# A minibinder interface with RsfS

The target is the ribosomal silencing factor RsfS from Planctomycetota. Its binding site runs across a largely hydrophobic sheet, bordered by loops and a helical stretch.

Target sequence: MKTTGSSTISSSTSTSAASSRSLQHACLCARACDNLRGENTIVLDLTGITPLFDYFVITTGNSRRQMHAIAEECDRVLAQQNSRRMGVEGYDESNWIVEDYGDVVLHVFTGETRELYDLENLWADAPQVDWQDQLEKSGAAPPDSPPGDEPSTD

The binder has 87 residues and meets this site with two helices.

Starting binder: GKSLKEILDEDYLNMLDELNKLLKKVLPKSDVVIESVDIWTDEDGEARSNVYFSDQENAEERTAKIAPMLRLFVNKYAALQKAVAAQ

Predicted complex (target, then binder):
């Protein structure tokens, strides 16, 4: 389909295939956040900093309901990619929800809690990924048009 | 070449440093630090931890403030501990 992404994936039973898969998952997660109007959604690339995680996806929600919806949509999207949620923290209180997928970790904060914990500064050496650009290179539809909302109830 | 044991030791120190940075963000007027974190896997395969502060006053409340990141690190560290033990 898209020549750019698939050749990279096909070449690796090694680290590059795992990195490409994890990057794709992080970007799909970021798109899910943005589609549900999460604010200031970013992806931090930790692969050069720690072996423990590959990517953090960080977003901001304005209500418990929206934050739950973001977390649930990310879970649904990543499950379609065969990425199982390994852990969840903070869901009920909804000040800082963490969903751990192993290589990718989703952080959904309220605005106040995001500023307090300031993970972006804690991990300031981590490059940010232009997740929209990555998805465009992979041939995914632009994230601002989720048109197939009422497709298959027929 | 680093061994898995060397990676484990480095990851422990990095965890401790990052958790202490987080603690300072949430308790900026306190001089309390995390001195160590005991991490083990229980009989059911669940990763467990105890956090030891320089001052144990309010230790449960402090642990709660860093719990989301603590849980992430503990789970990853415990998995690496298992890999080292299997060598």
């Amino acid at each position: 389909m898209k020549t750019t992404g698939s050749s990279t994936i096909s070449s690796s039973t090694s680290t590059s295939a795992a990195s490409s898969r994890s990057l794709q998952h992080a970007c799909l997660c970021a798109r899910a956040c943005d589609n549900l109007r999460g604010e200031n959604t970013i992806v931090l690339d930790l692969t050069g900093i720690t072996p423990l995680f590959d990517y953090f996806v960080i977003t901001t929600g304005n209500s418990r309901r929206q934050m739950h919806a973001i977390a649930e949509e990310c879970d649904r999207v990543l499950a379609q990619q065969n990425s199982r949620r390994m852990g969840v923290e903070g869901y009920d209180e909804s000040n800082w929800i963490v969903e751990d997928y192993g290589d990718v970790v989703l952080h959904v904060f309220t605005g106040e809690t995001r500023e307090l914990y300031d993970l972006e500064n804690l991990w300031a050496d981590a490059p940010q990924v232009d997740w929209q650009d990555q998805l465009e290179k992979s041939g995914a539809a632009p994230p601002d048009s989720p048109p197939g909302d009422e497709p298959s109830t027929d | 070449g680093k061994s898995l044991k060397e990676i484990l030791d480095e990851d422990y120190l990095n965890m401790l440093d990052e958790l202490n940075k987080l603690l300072k963000k949430v308790l900026p007027k306190s001089d309390v630090v995390i001195e160590s974190v005991d991490i083990w896997t229980d009989e059911d395969g669940e990763a467990r931890s105890n956090v030891y502060f320089s001052d144990q006053e309010n230790a449960e409340e402090r642990t709660a403030k860093i719990a989301p990141m603590l849980r992430l690190f503990v789970n990853k560290y415990a998995a690496l501990q298992k890999a080292v033990a299997a060598q």

All structures and binding effects here are computational predictions, not experimental measurements. Each mutant is compared with the parent sequence, meaning the best design so far, and edits always name binder residues.

## The rim of the interface

The first mutant, D11Q, removes the charge from a helix 1 residue that rests against target P51 and L52. Our model suggests that D11Q does not appreciably affect recognition of the target. The glutamine touches only L52 and forms no hydrogen bond, so it probably offers little over aspartate in this background. The parent sequence keeps D11.

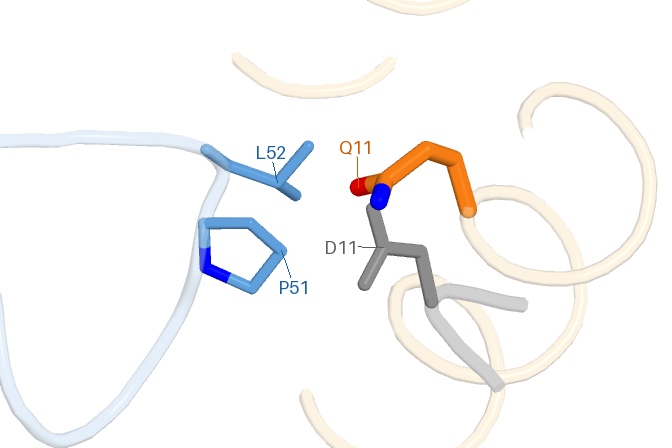
D11Q beside target P51 and L52, with the old side chain in gray, the new one in orange and target residues in blue. Throughout, dashed lines are the polar contacts of just the one model drawn; some don't hold up in repeat predictions, and the text doesn't count them.

A83K replaces a helix 2 alanine that has no lasting contact with RsfS. Placed in the parent sequence, it seems inconsequential for predicted binding. The lysine also stays clear of the target. Binder L22 picks up target W96 and binder L72 picks up target F56, without evident benefit, and the edit is dropped.

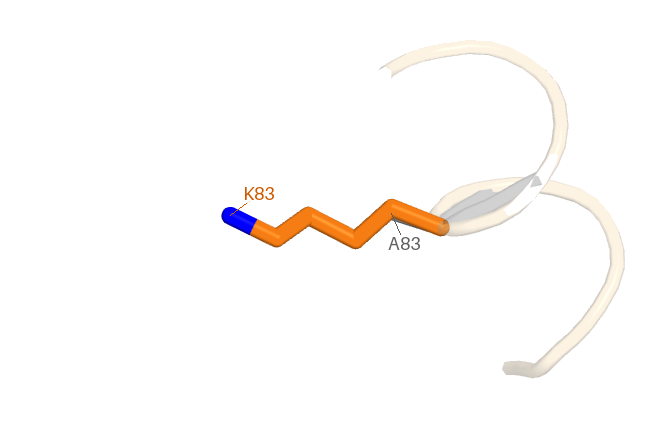
A83K, with no target residue near enough to be drawn.

## The helices over the sheet

K65V/M69L/K76L changes three positions on helix 2. Binder K65 hydrogen-bonds through its backbone to target Y117, and M69 lies on target F56 and W96. Binder K76 runs along target L52, F53 and G102, hydrogen-bonding to the G102 backbone. If we introduce these edits, we expect much looser binding. The model cannot place this mutant reliably, and it is set aside. Leucine cannot supply the lysine's hydrogen bond, which may matter, but the three effects cannot be separated.

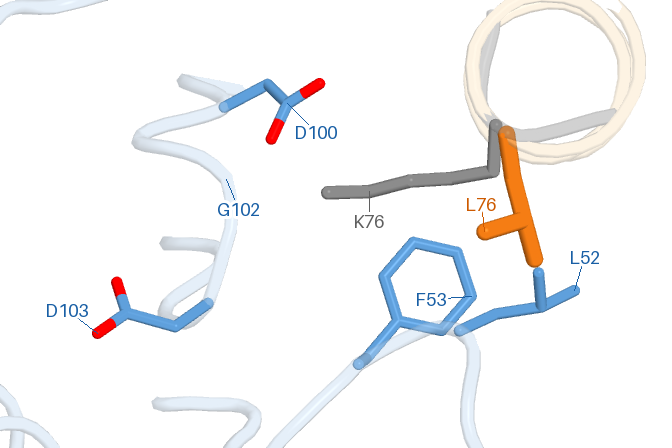
K76L laid onto the earlier design's pose, near target L52, F53, D100, G102 and D103.

K21L/L22F/M69Y spans both helices. In the parent sequence, K21 touches target L122, L22 touches target Y117, and M69 sits on target F56 and W96. Our model suggests that the combination hinders recognition. Binder F22 spreads across target W96, Y117, L119 and L122, while L21 only grazes L122. Binder Y69 contacts target W96 and L119 and hydrogen-bonds to W123, but leaves F56. Two added rings may be too bulky for this surface, although no single edit can be blamed. None is kept.

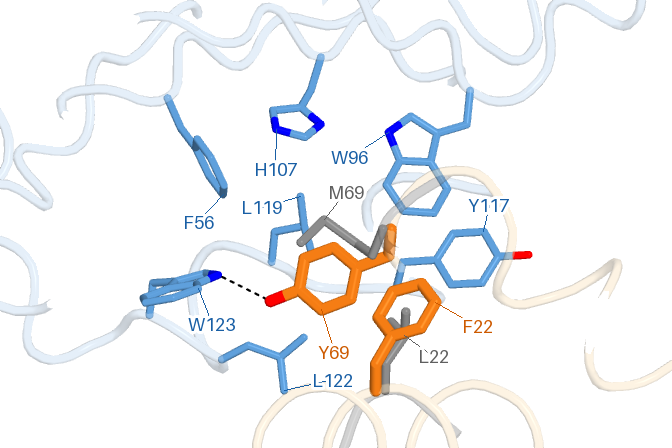
M69Y and L22F among target F56, W96, H107, Y117, L119, L122 and W123.

Y77L puts a smaller, aliphatic side chain in place of a helix 2 tyrosine with no persistent target contact. In the parent sequence, it appears favorable to predicted binding. The leucine makes no persistent contact either, so the contacts do not explain the gain; it may help the binder's own helices settle together. Y77L joins the parent sequence.

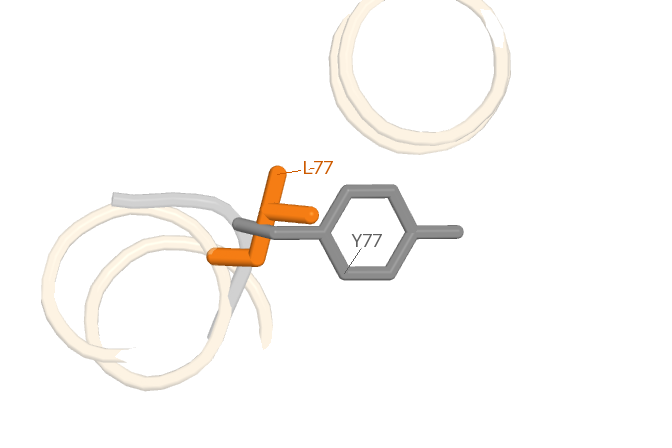
Y77L, with no target residue within drawing range.

## The sheet and its borders

K76V alters only the lysine that lies on target L52, F53 and G102, and that now hydrogen-bonds to the backbones of both L52 and G102. With this edit, we expect far looser binding. No dependable bound arrangement emerges. Valine is short and nonpolar, so it probably loses both the lysine's reach and its bonds to backbone carbonyls. K76 stays.

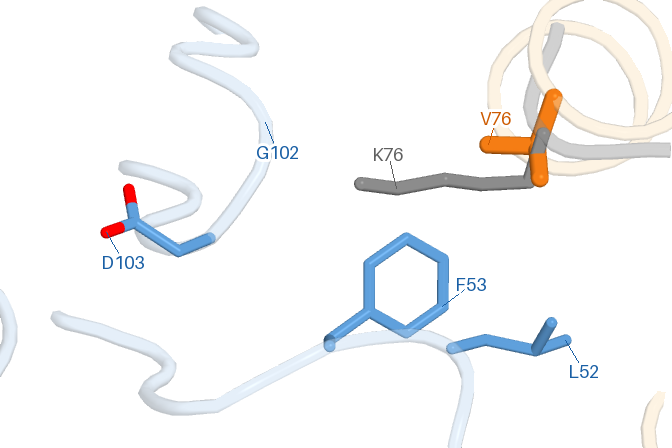
K76V near target L52, F53, G102 and D103.

P68M replaces a helix 2 proline resting on target E89 and W96. The model suggests that it hinders recognition of RsfS. Methionine keeps both partners and also reaches target V98, but binder L22 loses target Y117. The new side chain may shift the binder at the expense of helix 1, and the edit is not carried forward.

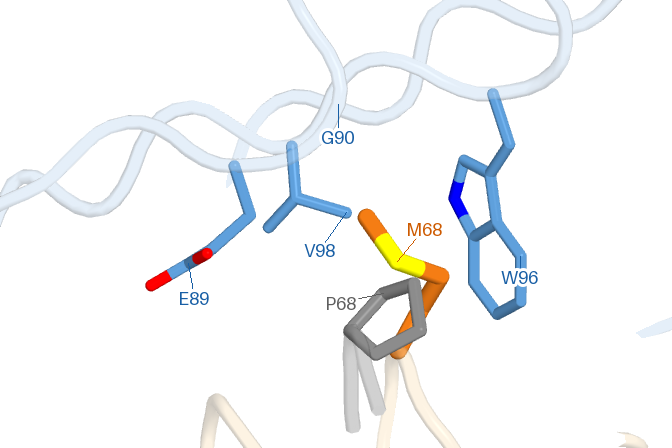
P68M with target E89, G90, W96 and V98.

K25Y changes a helix 1 lysine that leans on target D118 and forms a salt bridge with it. Placed in the parent sequence, it seems unfavorable to modelled binding. Tyrosine still touches D118 and adds a hydrogen bond to target N121, which apparently does not repay the lost charge pair. K25 is retained.

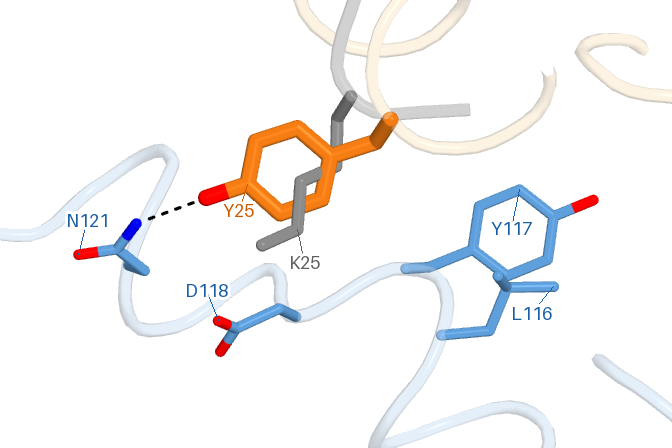
K25Y beside target L116, Y117, D118 and N121.

L72H replaces a helix 2 leucine nestled among target F53, V98, D100 and V105. If we introduce it, the prediction is much looser binding. The model finds no convincing placement for the mutant. A polar ring is probably costly to bury in this mostly hydrophobic patch, and the parent sequence keeps L72.

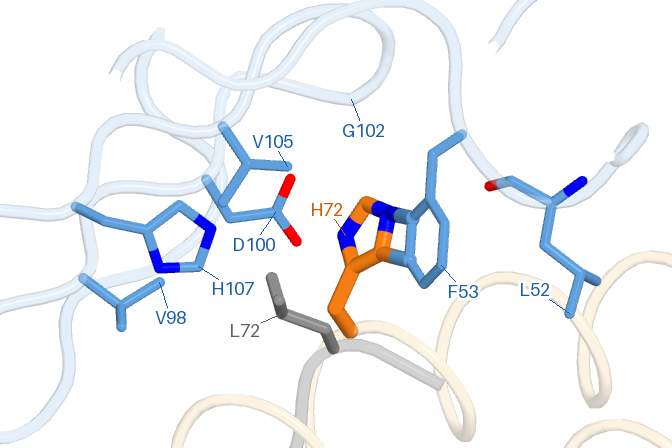
L72H among target residues including F53, V98, D100 and V105.

K76E reverses the charge of the lysine that touches target F53 and bonds to the backbones of L52 and G102. Our model suggests that K76E hinders recognition, though less severely than K76V. Glutamate only brushes L52, and binder M69 loses a contact with target W123. Like valine, a carboxylate cannot donate hydrogen bonds, and nearby target D103 may also repel it. The edit is dropped.

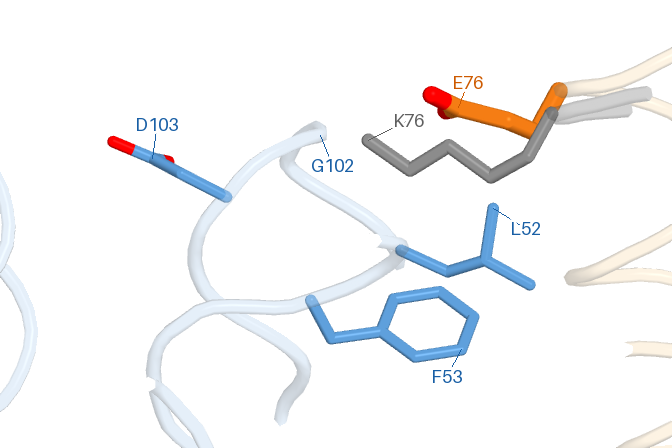
K76E near target L52, F53, G102 and D103.

## Helix 1 and the flanking loops

N14Y enlarges a helix 1 asparagine that scarcely reaches target T50. In the parent sequence, it seems highly favorable to predicted binding. Tyrosine lies against target I49 and T50 and hydrogen-bonds to W123. Its ring likely fills space that asparagine leaves open, while its hydroxyl links to a second part of the site. N14Y is carried forward.

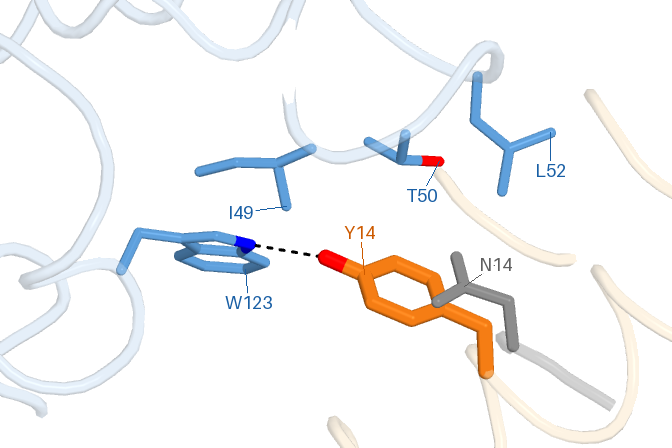
N14Y with target I49, T50, L52 and W123.

V26A trims a helix 1 valine that touches target Y117. If we introduce it, we expect binding to hold steady. Alanine still reaches Y117, and binder L22 gains target W96, so the extra bulk of valine seems dispensable. The parent sequence is unchanged.

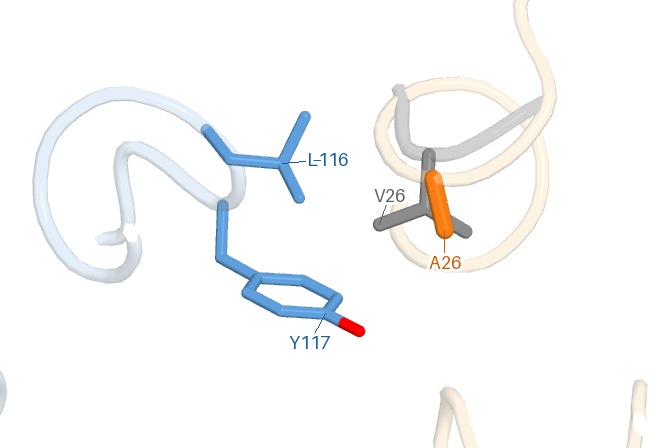
V26A beside target L116 and Y117.

The next mutant repeats D11Q, in a parent sequence that now carries Y14 and L77 and whose aspartate touches only target L52. Our model suggests that here the edit enhances recognition. Glutamine hydrogen-bonds to target T50 and rests on P51 and L52. Elsewhere, binder L77 gains target L52, R71 loses target E89, and K76 gives up its bond to the L52 backbone. The intervening edits may have positioned glutamine to reach T50, which would explain why the same change was neutral before. D11Q is kept.

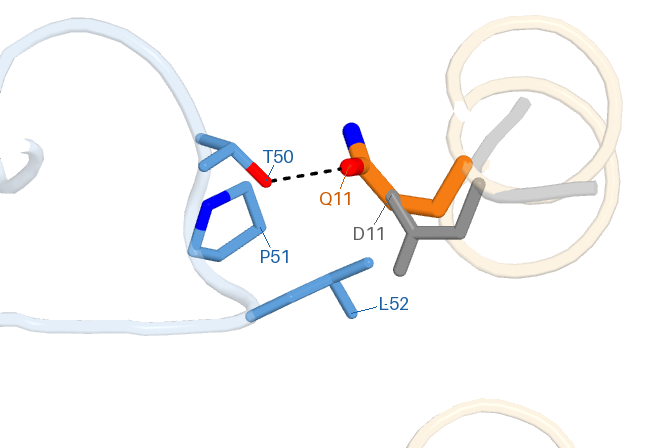
D11Q with target T50, P51 and L52.

## Around the target's tryptophans

In E18V/P68Q/K82L, the old glutamate only skims target L122 and W123, the proline lies on target E89, W96 and V98, and the lysine has no lasting target contact. Together in the parent sequence, these edits appear favorable to computed binding. Binder V18 settles against target W123. Binder Q68 keeps the proline's partners and adds a hydrogen bond to the target W96 backbone, one that methionine did not make. Binder L82 stays off the interface, and R71 regains target E89. The new packing and hydrogen bond are plausible contributors, but no edit is tested alone. All three are carried forward.

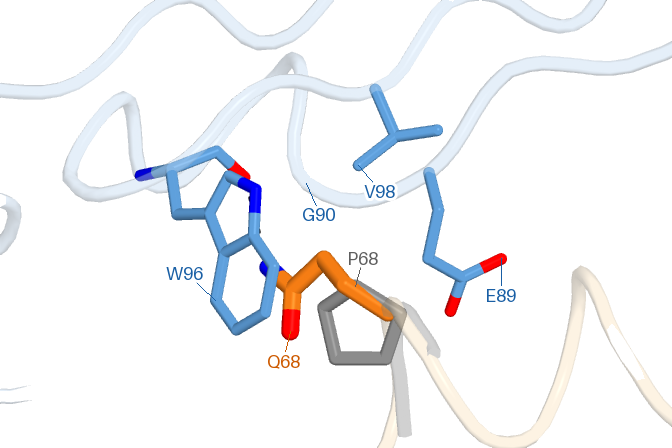
P68Q with target E89, G90, W96 and V98.

Y14L/V26A/T41V changes the tyrosine that touches target T50 and bonds to W123, the valine on target L116 and Y117, and a strand threonine with no regular target contact. If we introduce these edits, predicted binding stays about level. Binder L14 keeps T50 without the W123 bond, A26 keeps only Y117, and V41 remains off the interface. Binder K21 loses target L122, and K25 loses target D118 along with its salt bridge. New contacts of binder V18 with target L122, and of M69 with target F56, may offset those losses. The parent sequence stands.

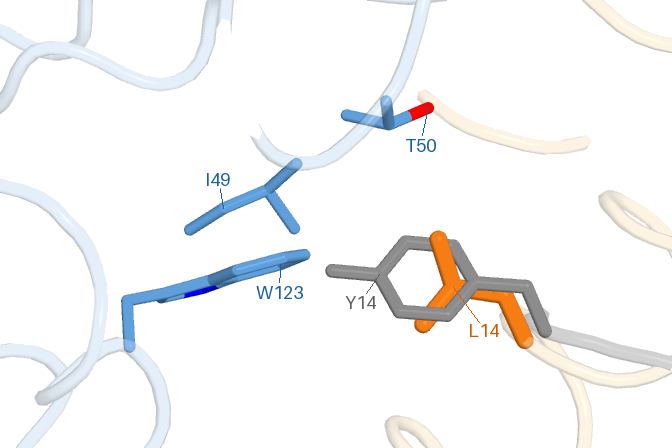
Y14L beside target I49, T50 and W123.

## The whole interface

The highest-ranked design carries D11Q/N14Y/E18V/P68Q/Y77L/K82L. It is predicted to bind far better than the starting binder, with a confidently modelled interface.

Final binder: GKSLKEILDEQYLYMLDVLNKLLKKVLPKSDVVIESVDIWTDEDGEARSNVYFSDQENAEERTAKIAQMLRLFVNKLAALQLAVAAQ

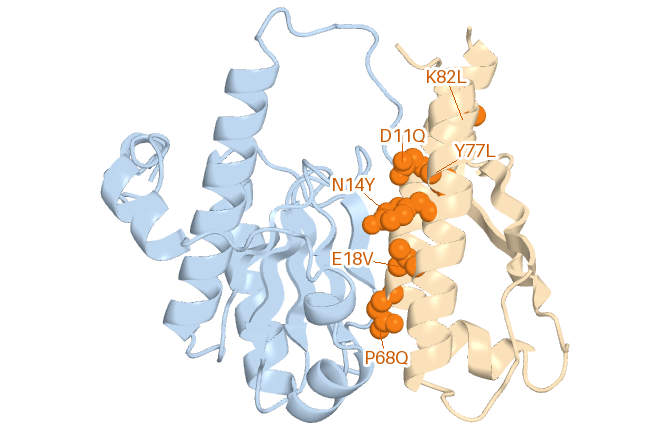
The final complex, with the target in pale blue, the binder in pale orange and side chains that differ from the start as orange spheres.

On binder helix 2, the predictions favor leucine at 72, against target F53, V98 and V105, and lysine at 76, where a long hydrogen-bond donor reaches the target G102 backbone. Binder M69 and F73 extend the hydrophobic face, and leucine is preferred to tyrosine at 77.

On helix 1, they favor tyrosine over asparagine at 14, between target T50 and W123, although leucine is tolerated alongside other edits. Glutamine at 11 helps when it can bond to T50, and lysine is preferred to tyrosine at 25, opposite target D118. Position 26 accepts valine or alanine. Binder V18 and Q68, one at each target tryptophan in the site, are supported only as a set with L82.

The predictions argue most strongly against histidine at binder position 72 and valine at 76. They also disfavor glutamate at 76, methionine at 68, and the combinations K65V/M69L/K76L and K21L/L22F/M69Y. Overall, they favor a well-fitted hydrophobic face edged with hydrogen bonds over bulk that simply touches more of RsfS.